User: The part of KhpA an antibody has to hold here is awkward. Arginines and lysines stand among greasy leucines, isoleucines and valines, so one patch asks for charge and hydrogen bonds while its neighbor asks for oily contact. How should a binder divide that work? The target is the RNA-binding protein KhpA from Candidatus Chisholmbacteria, possibly only one domain of it, and the binder is an antibody Fv with a heavy chain (HC) and a light chain (LC).
Target sequence: MKPLLEHLLKSIADHPDAVTVSEQQDSTGTVVLNASVHPEDMGRVIGKQGRIINAIRTLVKVKALKAGQRVLINLNEPQKSPTESSQDSPPEPPQPPTPNPDHPPKS
Starting binder, HC then LC: VH: EVQLVESGGALVQPGRSLRLSCAASGFTFSDYNMHWVRQAPGKGLEWVSGIISIINEAGYADSVKGRFTISRDNAKNSLYLQVNSLRAEDTALYYCVKEAPYSDYEIAGWIRLDYWGQGTLVTVSS VL: DIVMTQFPLSLPVTPGEPASISCRSSQSLLFSNGKNYLDWYLQKPGQSPQLLIYLASNRASGVPDRFSGSGSGTDFTLKISRVEAEDVGVYYCMQNALLFTFGQGTRLEIK

Backbone model:
């Protein structure tokens, strides 16, 4: 699964050298694939209305089905708490700056 | 609006073959993964096969592996299921099913089946 | 190979009463991301299946508040707080962990 996912992402990305995929097995026996892509490639990897990431996810699950293997794919934000998206309106802390404007990546 | 119209179901003898078709409209067909799900008369649902949008890859349930072949023709906005060596247990209403867009990247590995056709009936009887 | 088992298979109810449908999987559907990969579908008479509940507890768009899902791991429950005539049909649980497997279905009928 890892080589397949890595190949697909590198084929899509404008920055294939920034693509990384890690593979772990969790306590339930599920293969967890953690993928990271260059931030400029996120829209390309996701695709319009998620079409590209949906195709990738289903393909990996189809290949894993042949081995009877459950698979989970995370993209770029593996471990934000799901409950932090619920809003109860205290002001949130400032978000960290993501791009460095003093040293932007080459486009 | 999304429309999925299945056809090609028939009454056939065991061991024969059929080609099921699904005409898709109301969305960009080539962008979406597609599936077949069947329902035997008076029984539950069974996923049969799925096919990927971006490459020519497919998956099959064990019950149909080696006998059924899913395919798509993006130029015709059509999904197909070649059903060979039919058995009595293949008698079912066959649904063409579209995958939904996935907008929540935190729900990894979840696949939404959002639109189902009305089905085409295959009856296998001696 | 994940086997999905539903109880009961037939559920007659009086309108206005609550209803409860159980689903058991042969393997845990809880992933390390804290999500349970279990969906509920309703197939109304003469219609195609429609998604009711996804990831155990989330209502799909347009699904009334009287529908709720709960459970984790291998045991899941769909509840209808007050059954209406339009709720008749067959309810399926579906695992979304190893592609797809459906339960046998629970036929909800008005008594």
């Amino acid at each position: 699964m890892k080589p397949l996912l890595e190949h697909l992402l590198k084929s899509i990305a404008d920055h294939p050298d920034a693509v990384t995929v890690s593979e772990q097995q969790d306590s339930t026996g599920t293969v967890v694939l953690n993928a990271s892509v260059h931030p400029e490639d996120m829209g390309r990897v996701i695709g319009k209305q998620g079409r590209i990431i949906n195709a990738i996810r289903t393909l990996v699950k189809v290949k894993a089905l042949k081995a009877g293997q459950r698979v989970l794919i995370n993209l770029n934000e593996p471990q934000k708490s799901p409950t932090e998206s619920s809003q109860d309106s205290p002001p949130e802390p400032p978000q960290p700056p993501t791009p460095n404007p003093d040293h932007p990546p080459k486009s | 609006e999304v429309q999925l119209v299945e056809s090609g179901g028939a009454l056939v003898q065991p061991g024969r073959s059929l080609r099921l078709s699904c005409a898709a409209s109301g969305f960009t067909f080539s962008d979406y993964n597609m599936h077949w799900v069947r329902q035997a008369p008076g029984k539950g649902l069974e996923w049969v096969s799925g096919i990927i949008s971006i490459i020519n890859e497919a998956g099959y349930a064990d019950s149909v592996k080696g006998r059924f072949t899913i395919s798509r023709d993006n130029a015709k906005n059509s999904l197909y299921l070649q059903v060979n060596s039919l058995r009595a247990e293949d008698t079912a209403l066959y649904y063409c099913v579209k995958e939904a867009p996935y907008s929540d990247y935190e729900i990894a590995g979840w696949i939404r089946l959002d639109y189902w056709g009305q089905g085409t009936l295959v009856t296998v009887s001696s | 190979d994940i086997v999905m088992t539903q109880f009961p298979l037939s559920l007659p109810v009086t309108p206005g009463e609550p209803a409860s449908i159980s689903c058991r999987s042969s393997q845990s559907l809880l992933f390390s991301n804290g999500k349970n990969y279990l969906d509920w579908y309703l197939q109304k008479p003469g219609q195609s299946p429609q998604l009711l509940i996804y990831l155990a507890s989330n209502r799909a768009s347009g699904v009334p508040d009287r529908f709720s899902g709960s459970g984790s791991g291998t045991d899941f429950t769909l509840k209808i707080s007050r059954v209406e005539a339009e709720d008749v049909g067959v309810y399926y649980c579906m695992q979304n962990a190893l592609l797809f497997t459906f339960g046998q279905g629970t036929r909800l009928e008005i008594k």

Reply: Everything I can tell you, structures and binding effects alike, is computed by models; none of it has been measured. Residues are numbered sequentially along each chain.

In the starting model, HC covers the target's helix. I52, I54 and I55 in CDR-H2 lie against A55 and L59, with I52 also meeting T58. N33 and E99 hydrogen-bond to T58, and E57 forms a salt bridge with K63. LC covers the neighboring edge, where F31 meets T30, R70 and L72, and L98 meets L65 and R70. Each mutant below is compared with the best design so far, which I'll call the reference.

User: Start with the double mutant HC D31K / LC L99M. What do those residues do?

Reply: HC D31, in CDR-H1, forms a salt bridge with the target's R51. LC L99, in CDR-L3, nestles against K61, V62 and L65. The double mutant is predicted to be strongly deleterious, so the reference stays. The model gives no dependable placement for either new side chain. A plausible reason is that K31 sets positive charge against positive R51, but the two mutations were made together, so the blame can't be assigned.

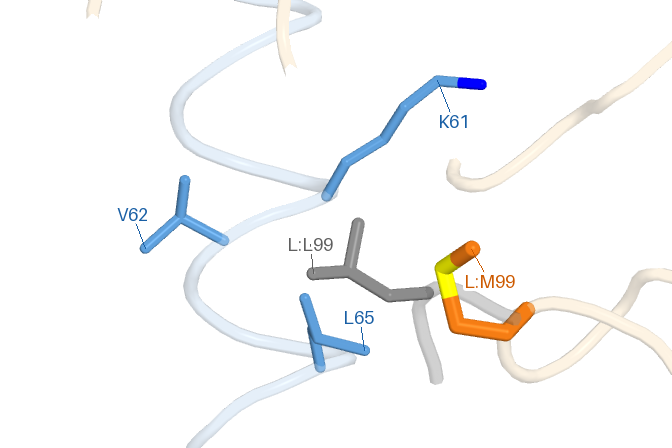
LC L99M, with the old side chain in gray, the new one in orange and target residues K61, V62 and L65 in blue. Here and below, any dashes link polar atoms that lie close in one sampled model; the text counts only contacts that most of the models share.

User: Next, LC S28Q/A97D. Could an acid near K61 and R70 help?

Reply: S28, in CDR-L1, makes a hydrogen bond to R70 through its backbone. A97, in CDR-L3, makes only slight contact with K61 and R70. Despite the appealing charge match, the mutant comes out behind in the prediction and is dropped. Neither new side chain is placed reliably, so the contacts don't explain the result. Nearby opposite charge is evidently no guarantee of a predicted gain.

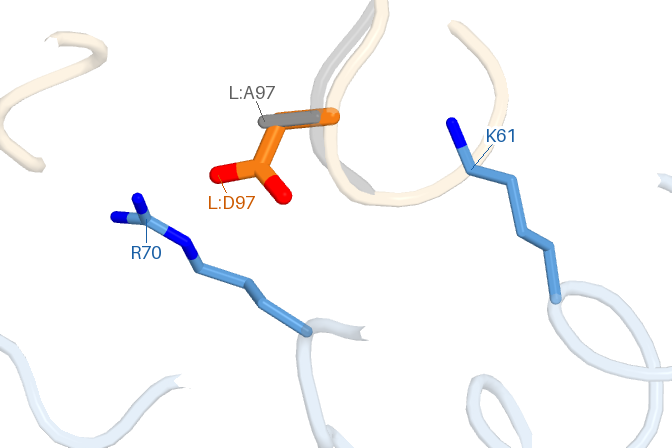
LC A97D laid onto the earlier design's pose, with target residues K61 and R70.

User: What about LC A97Y alone? A tyrosine could reach much further than that small alanine.

Reply: It could, and A97 starts with only that slight contact to K61 and R70. Even so, A97Y is expected to hurt badly, and the reference is unchanged. Again the model offers no trustworthy position for the new side chain. Since this mutation stands alone, the predicted loss belongs to it; the likely cause is a large ring where there is room only for something small.

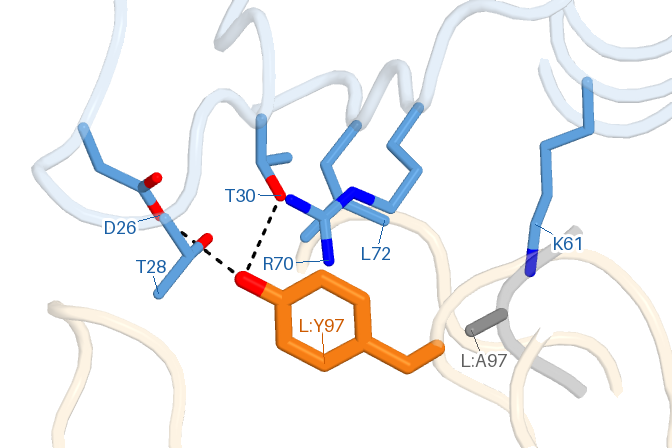
LC A97Y, with target residues D26, T28, T30, K61, R70 and L72.

User: Now to CDR-H3, with HC P101L.

Reply: P101 sits near the target's Q49 and N54 but hardly engages them. P101L is predicted to be beneficial, and it is carried forward into the reference. The pose shifts, L101 now rests against Q49, R51 and N54, and the backbone of neighboring Y102 gains a hydrogen bond to N54. Leucine's longer, flexible side chain probably fills space that proline left open.

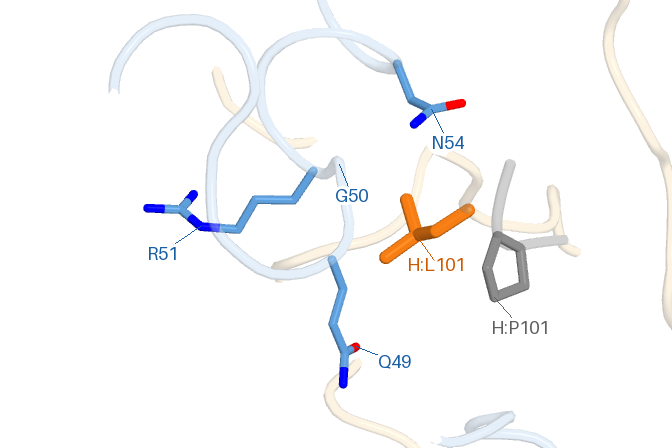
HC P101L, the old binder laid onto the new pose, with target residues Q49, G50, R51 and N54.

User: If leucine touches those three, would an aromatic ring do more? Take HC L101F with LC A97S.

Reply: In the reference, L101 covers Q49, R51 and N54, while A97 makes a backbone hydrogen bond to K61. Predicted affinity is lower for this pair, so L101 and A97 stay. F101 keeps R51 but loses Q49 and N54, whereas S97 retains the backbone bond. The lost contact at 101 may account for the drop, though the pairing leaves a share for A97S possible.

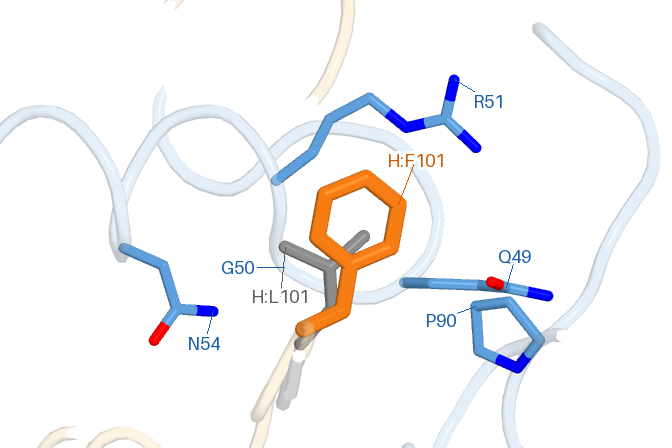
HC L101F, with target residues Q49, G50, R51, N54 and P90.

User: And LC S61Y/L99D?

Reply: S61, in CDR-L2, has no lasting contact with the target. L99 still sits against K61, V62 and L65. The mutant is predicted to be strongly deleterious and goes no further. Neither replacement settles into a reliable position. An acid might have paired with K61, but it would also put charge beside oily V62 and L65, which is the likelier problem. S61Y was present too, so that remains an inference.

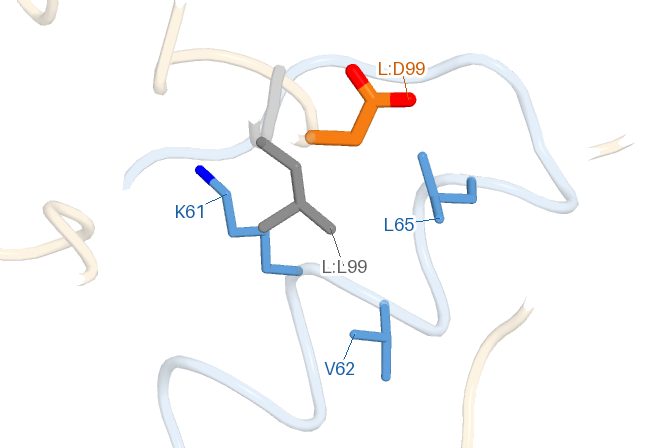
LC L99D, with target residues K61, V62 and L65.

User: LC Q27Y next. Does R70 prefer a ring to an amide?

Reply: Q27, in CDR-L1, hydrogen-bonds to R70. Q27Y comes out behind in the prediction, so Q27 is kept. Y27 lies against R70 without that hydrogen bond, and the pose moves. S32 picks up a hydrogen bond to D26, but L98 loses R70 and L99 loses K61. The local gain seems not to repay what the rest of LC gives up.

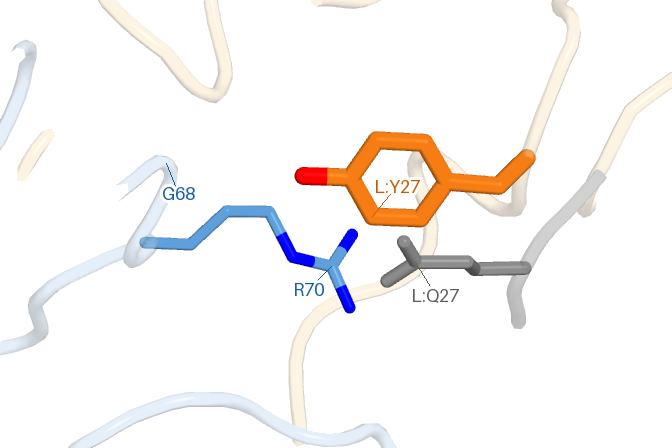
LC Q27Y, with target residues G68 and R70.

User: Back to CDR-H3 for HC Y105I/A108M.

Reply: Y105 touches M42, and A108 touches I73. Together the two mutations are expected to help, and both join the reference. After a shift in pose, I105 meets I46 and L75, while M108 reaches I53, R57 and I73. Oily side chains facing a mostly oily surface are a sensible explanation, but nothing here separates the contribution of one mutation from the other.

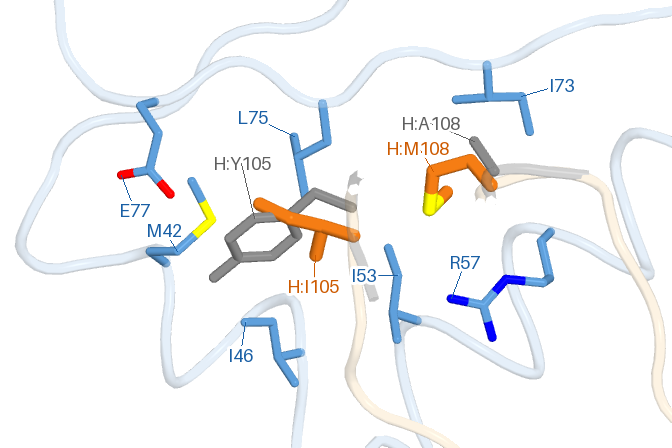
HC Y105I and A108M, the old binder laid onto the new pose, with target residues M42, I46, I53, R57, I73, L75 and E77.

User: Would more oily surface also pay on the light chain? Try LC L98W.

Reply: L98, in CDR-L3, contacts L65, G68 and R70. L98W is predicted to be deleterious, and the leucine remains. W98 keeps only R70, and as the pose shifts, the salt bridge between HC D31 and R51 disappears. The bulky ring probably fits this spot less well than leucine, at a cost that extends to the other chain.

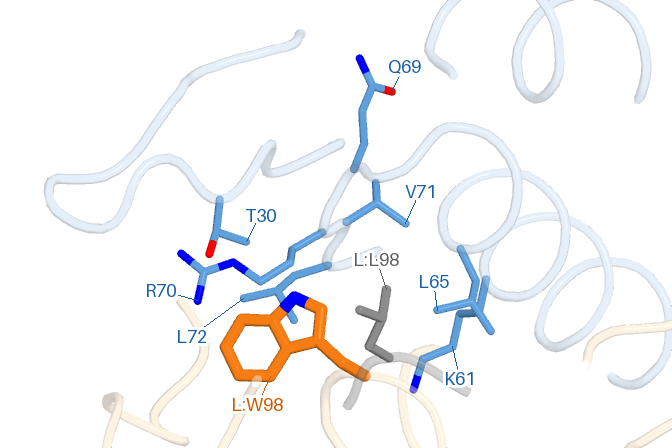
LC L98W, with target residues T30, K61, L65, Q69, R70, V71 and L72.

User: Then HC I52S/I54Q, which makes CDR-H2 more polar.

Reply: I52 lies on A55, T58 and L59, and I54 on A55. Predicted affinity is much lower for this mutant, so both isoleucines stay. S52 and Q54 make no lasting contact, and the salt bridge from E57 to K63 is lost as well. Small or polar side chains seem unable to replace the oily cover over A55 and L59, though the two changes can't be judged separately.

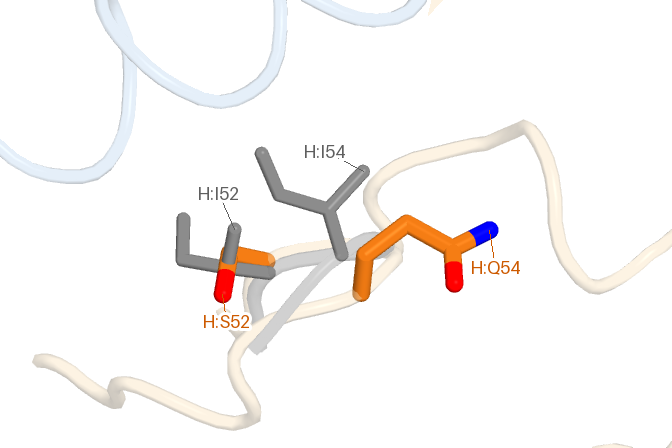
HC I52S and I54Q, the old binder laid onto the new pose, with no target residue close enough to be drawn.

User: HC G109M swaps a residue with no side chain for a long one. Is there room?

Reply: G109, in CDR-H3, offers a backbone hydrogen bond to K61. G109M is predicted to be beneficial and becomes part of the reference. M109 keeps that bond and adds contact with K61, V71, L72 and I73. LC N96 also gains a hydrogen bond to K61, while M108 loses R57. The likely benefit is new oily contact with the strand without giving up the backbone bond.

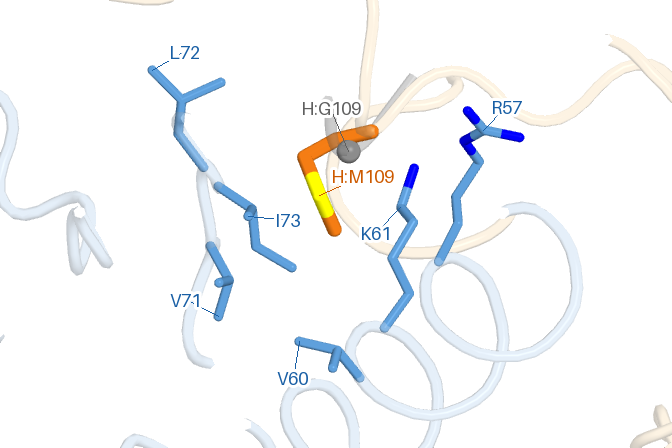
HC G109M, with target residues R57, V60, K61, V71, L72 and I73.

User: Return to HC 101 with L101Y, which brings a hydroxyl as well as a ring.

Reply: L101 still covers Q49, R51 and N54. The tyrosine mutant falls behind the reference in the prediction, so L101 holds its place. Y101 actually keeps all three neighbors and adds G50, so its own contacts don't explain the loss. What does change is next door: Y102 loses its hydrogen bond to R57, a possible cause.

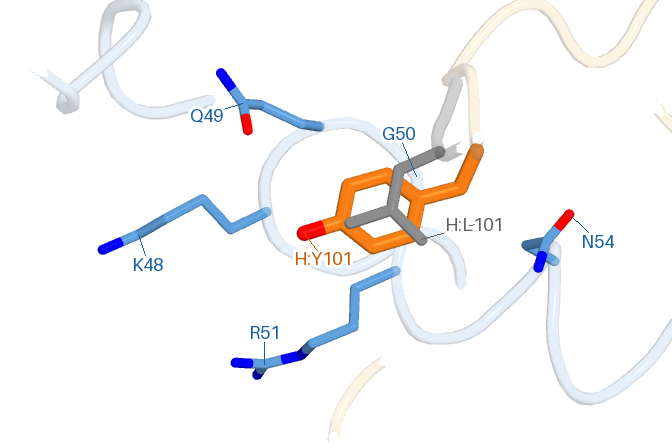
HC L101Y, the old binder laid onto the new pose, with target residues K48, Q49, G50, R51 and N54.

User: And tryptophan there, as HC L101W / LC G34F?

Reply: L101 has the same contacts as before, and G34, in CDR-L1, has none that last. The double mutant is expected to hurt badly and is set aside. W101 keeps Q49 and R51 but loses N54; F34 still finds no lasting contact. Poor accommodation of the larger ring is a reasonable guess, but G34F may contribute too.

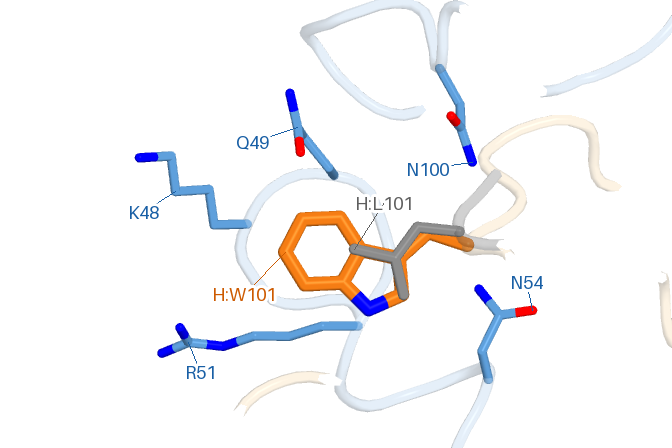
HC L101W, the old binder laid onto the new pose, with target residues K48, Q49, R51, N54 and N100.

User: What of LC L99P?

Reply: L99 touches K61, V62 and L65. L99P is predicted to be neutral, and without a gain the reference keeps L99. P99 retains V62 and L65 but loses K61. Elsewhere, HC W47 gains V62, the backbone of HC A58 gains a hydrogen bond to K63, and M108 regains R57. These gains may offset the loss.

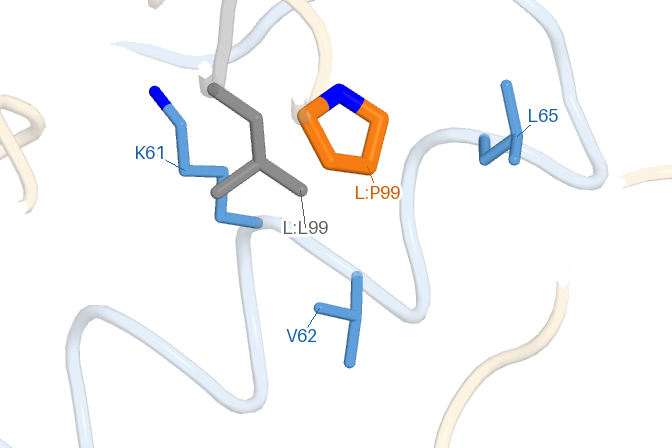
LC L99P, with target residues K61, V62 and L65.

User: So which design finishes as the reference?

Reply: The one carrying HC P101L, Y105I, A108M and G109M, with LC unchanged. Its predicted affinity is much higher than that of the starting binder.
Final binder, HC then LC: VH: EVQLVESGGALVQPGRSLRLSCAASGFTFSDYNMHWVRQAPGKGLEWVSGIISIINEAGYADSVKGRFTISRDNAKNSLYLQVNSLRAEDTALYYCVKEALYSDIEIMMWIRLDYWGQGTLVTVSS VL: DIVMTQFPLSLPVTPGEPASISCRSSQSLLFSNGKNYLDWYLQKPGQSPQLLIYLASNRASGVPDRFSGSGSGTDFTLKISRVEAEDVGVYYCMQNALLFTFGQGTRLEIK

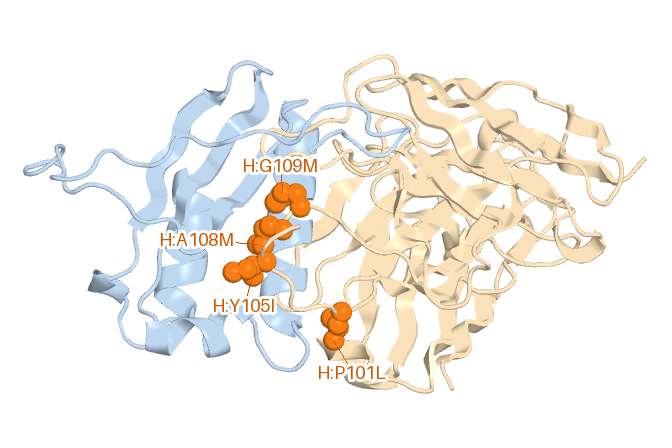
The whole final complex, target in pale blue and binder in pale orange, with the side chains that differ from the start as orange spheres.

User: What does this target want from a binder, then?

Reply: The predictions favor a division of labor. In CDR-H2, keep oily side chains at HC 52 and 54 over A55 and L59; making both polar is predicted to be costly. In CDR-H3, HC 101 favors leucine, flexible and medium-sized: it outscores proline, and the phenylalanine, tyrosine and tryptophan mutants all fall behind, though only tyrosine was tried alone. Oily side chains also suit HC 105 and 108, judged as a pair, and methionine suits HC 109, where the backbone still bonds to K61.

Around that core, the models use polar and charged partners: HC D31 for R51, E57 for K63, and N33 and E99 for T58. Reversing the charge at D31 looks unwise, although that mutation was tried only alongside another.

On LC, the predictions favor Q27 with its hydrogen bond to R70, a small residue at 97, and leucine rather than tryptophan at 98. Position 99 is less clear. Proline is neutral there, while methionine and aspartate appear only in double mutants that do badly. Above all, avoid assuming that a bigger ring or an added charge will help; here, keeping the neighboring contacts seems to matter as much as making new ones.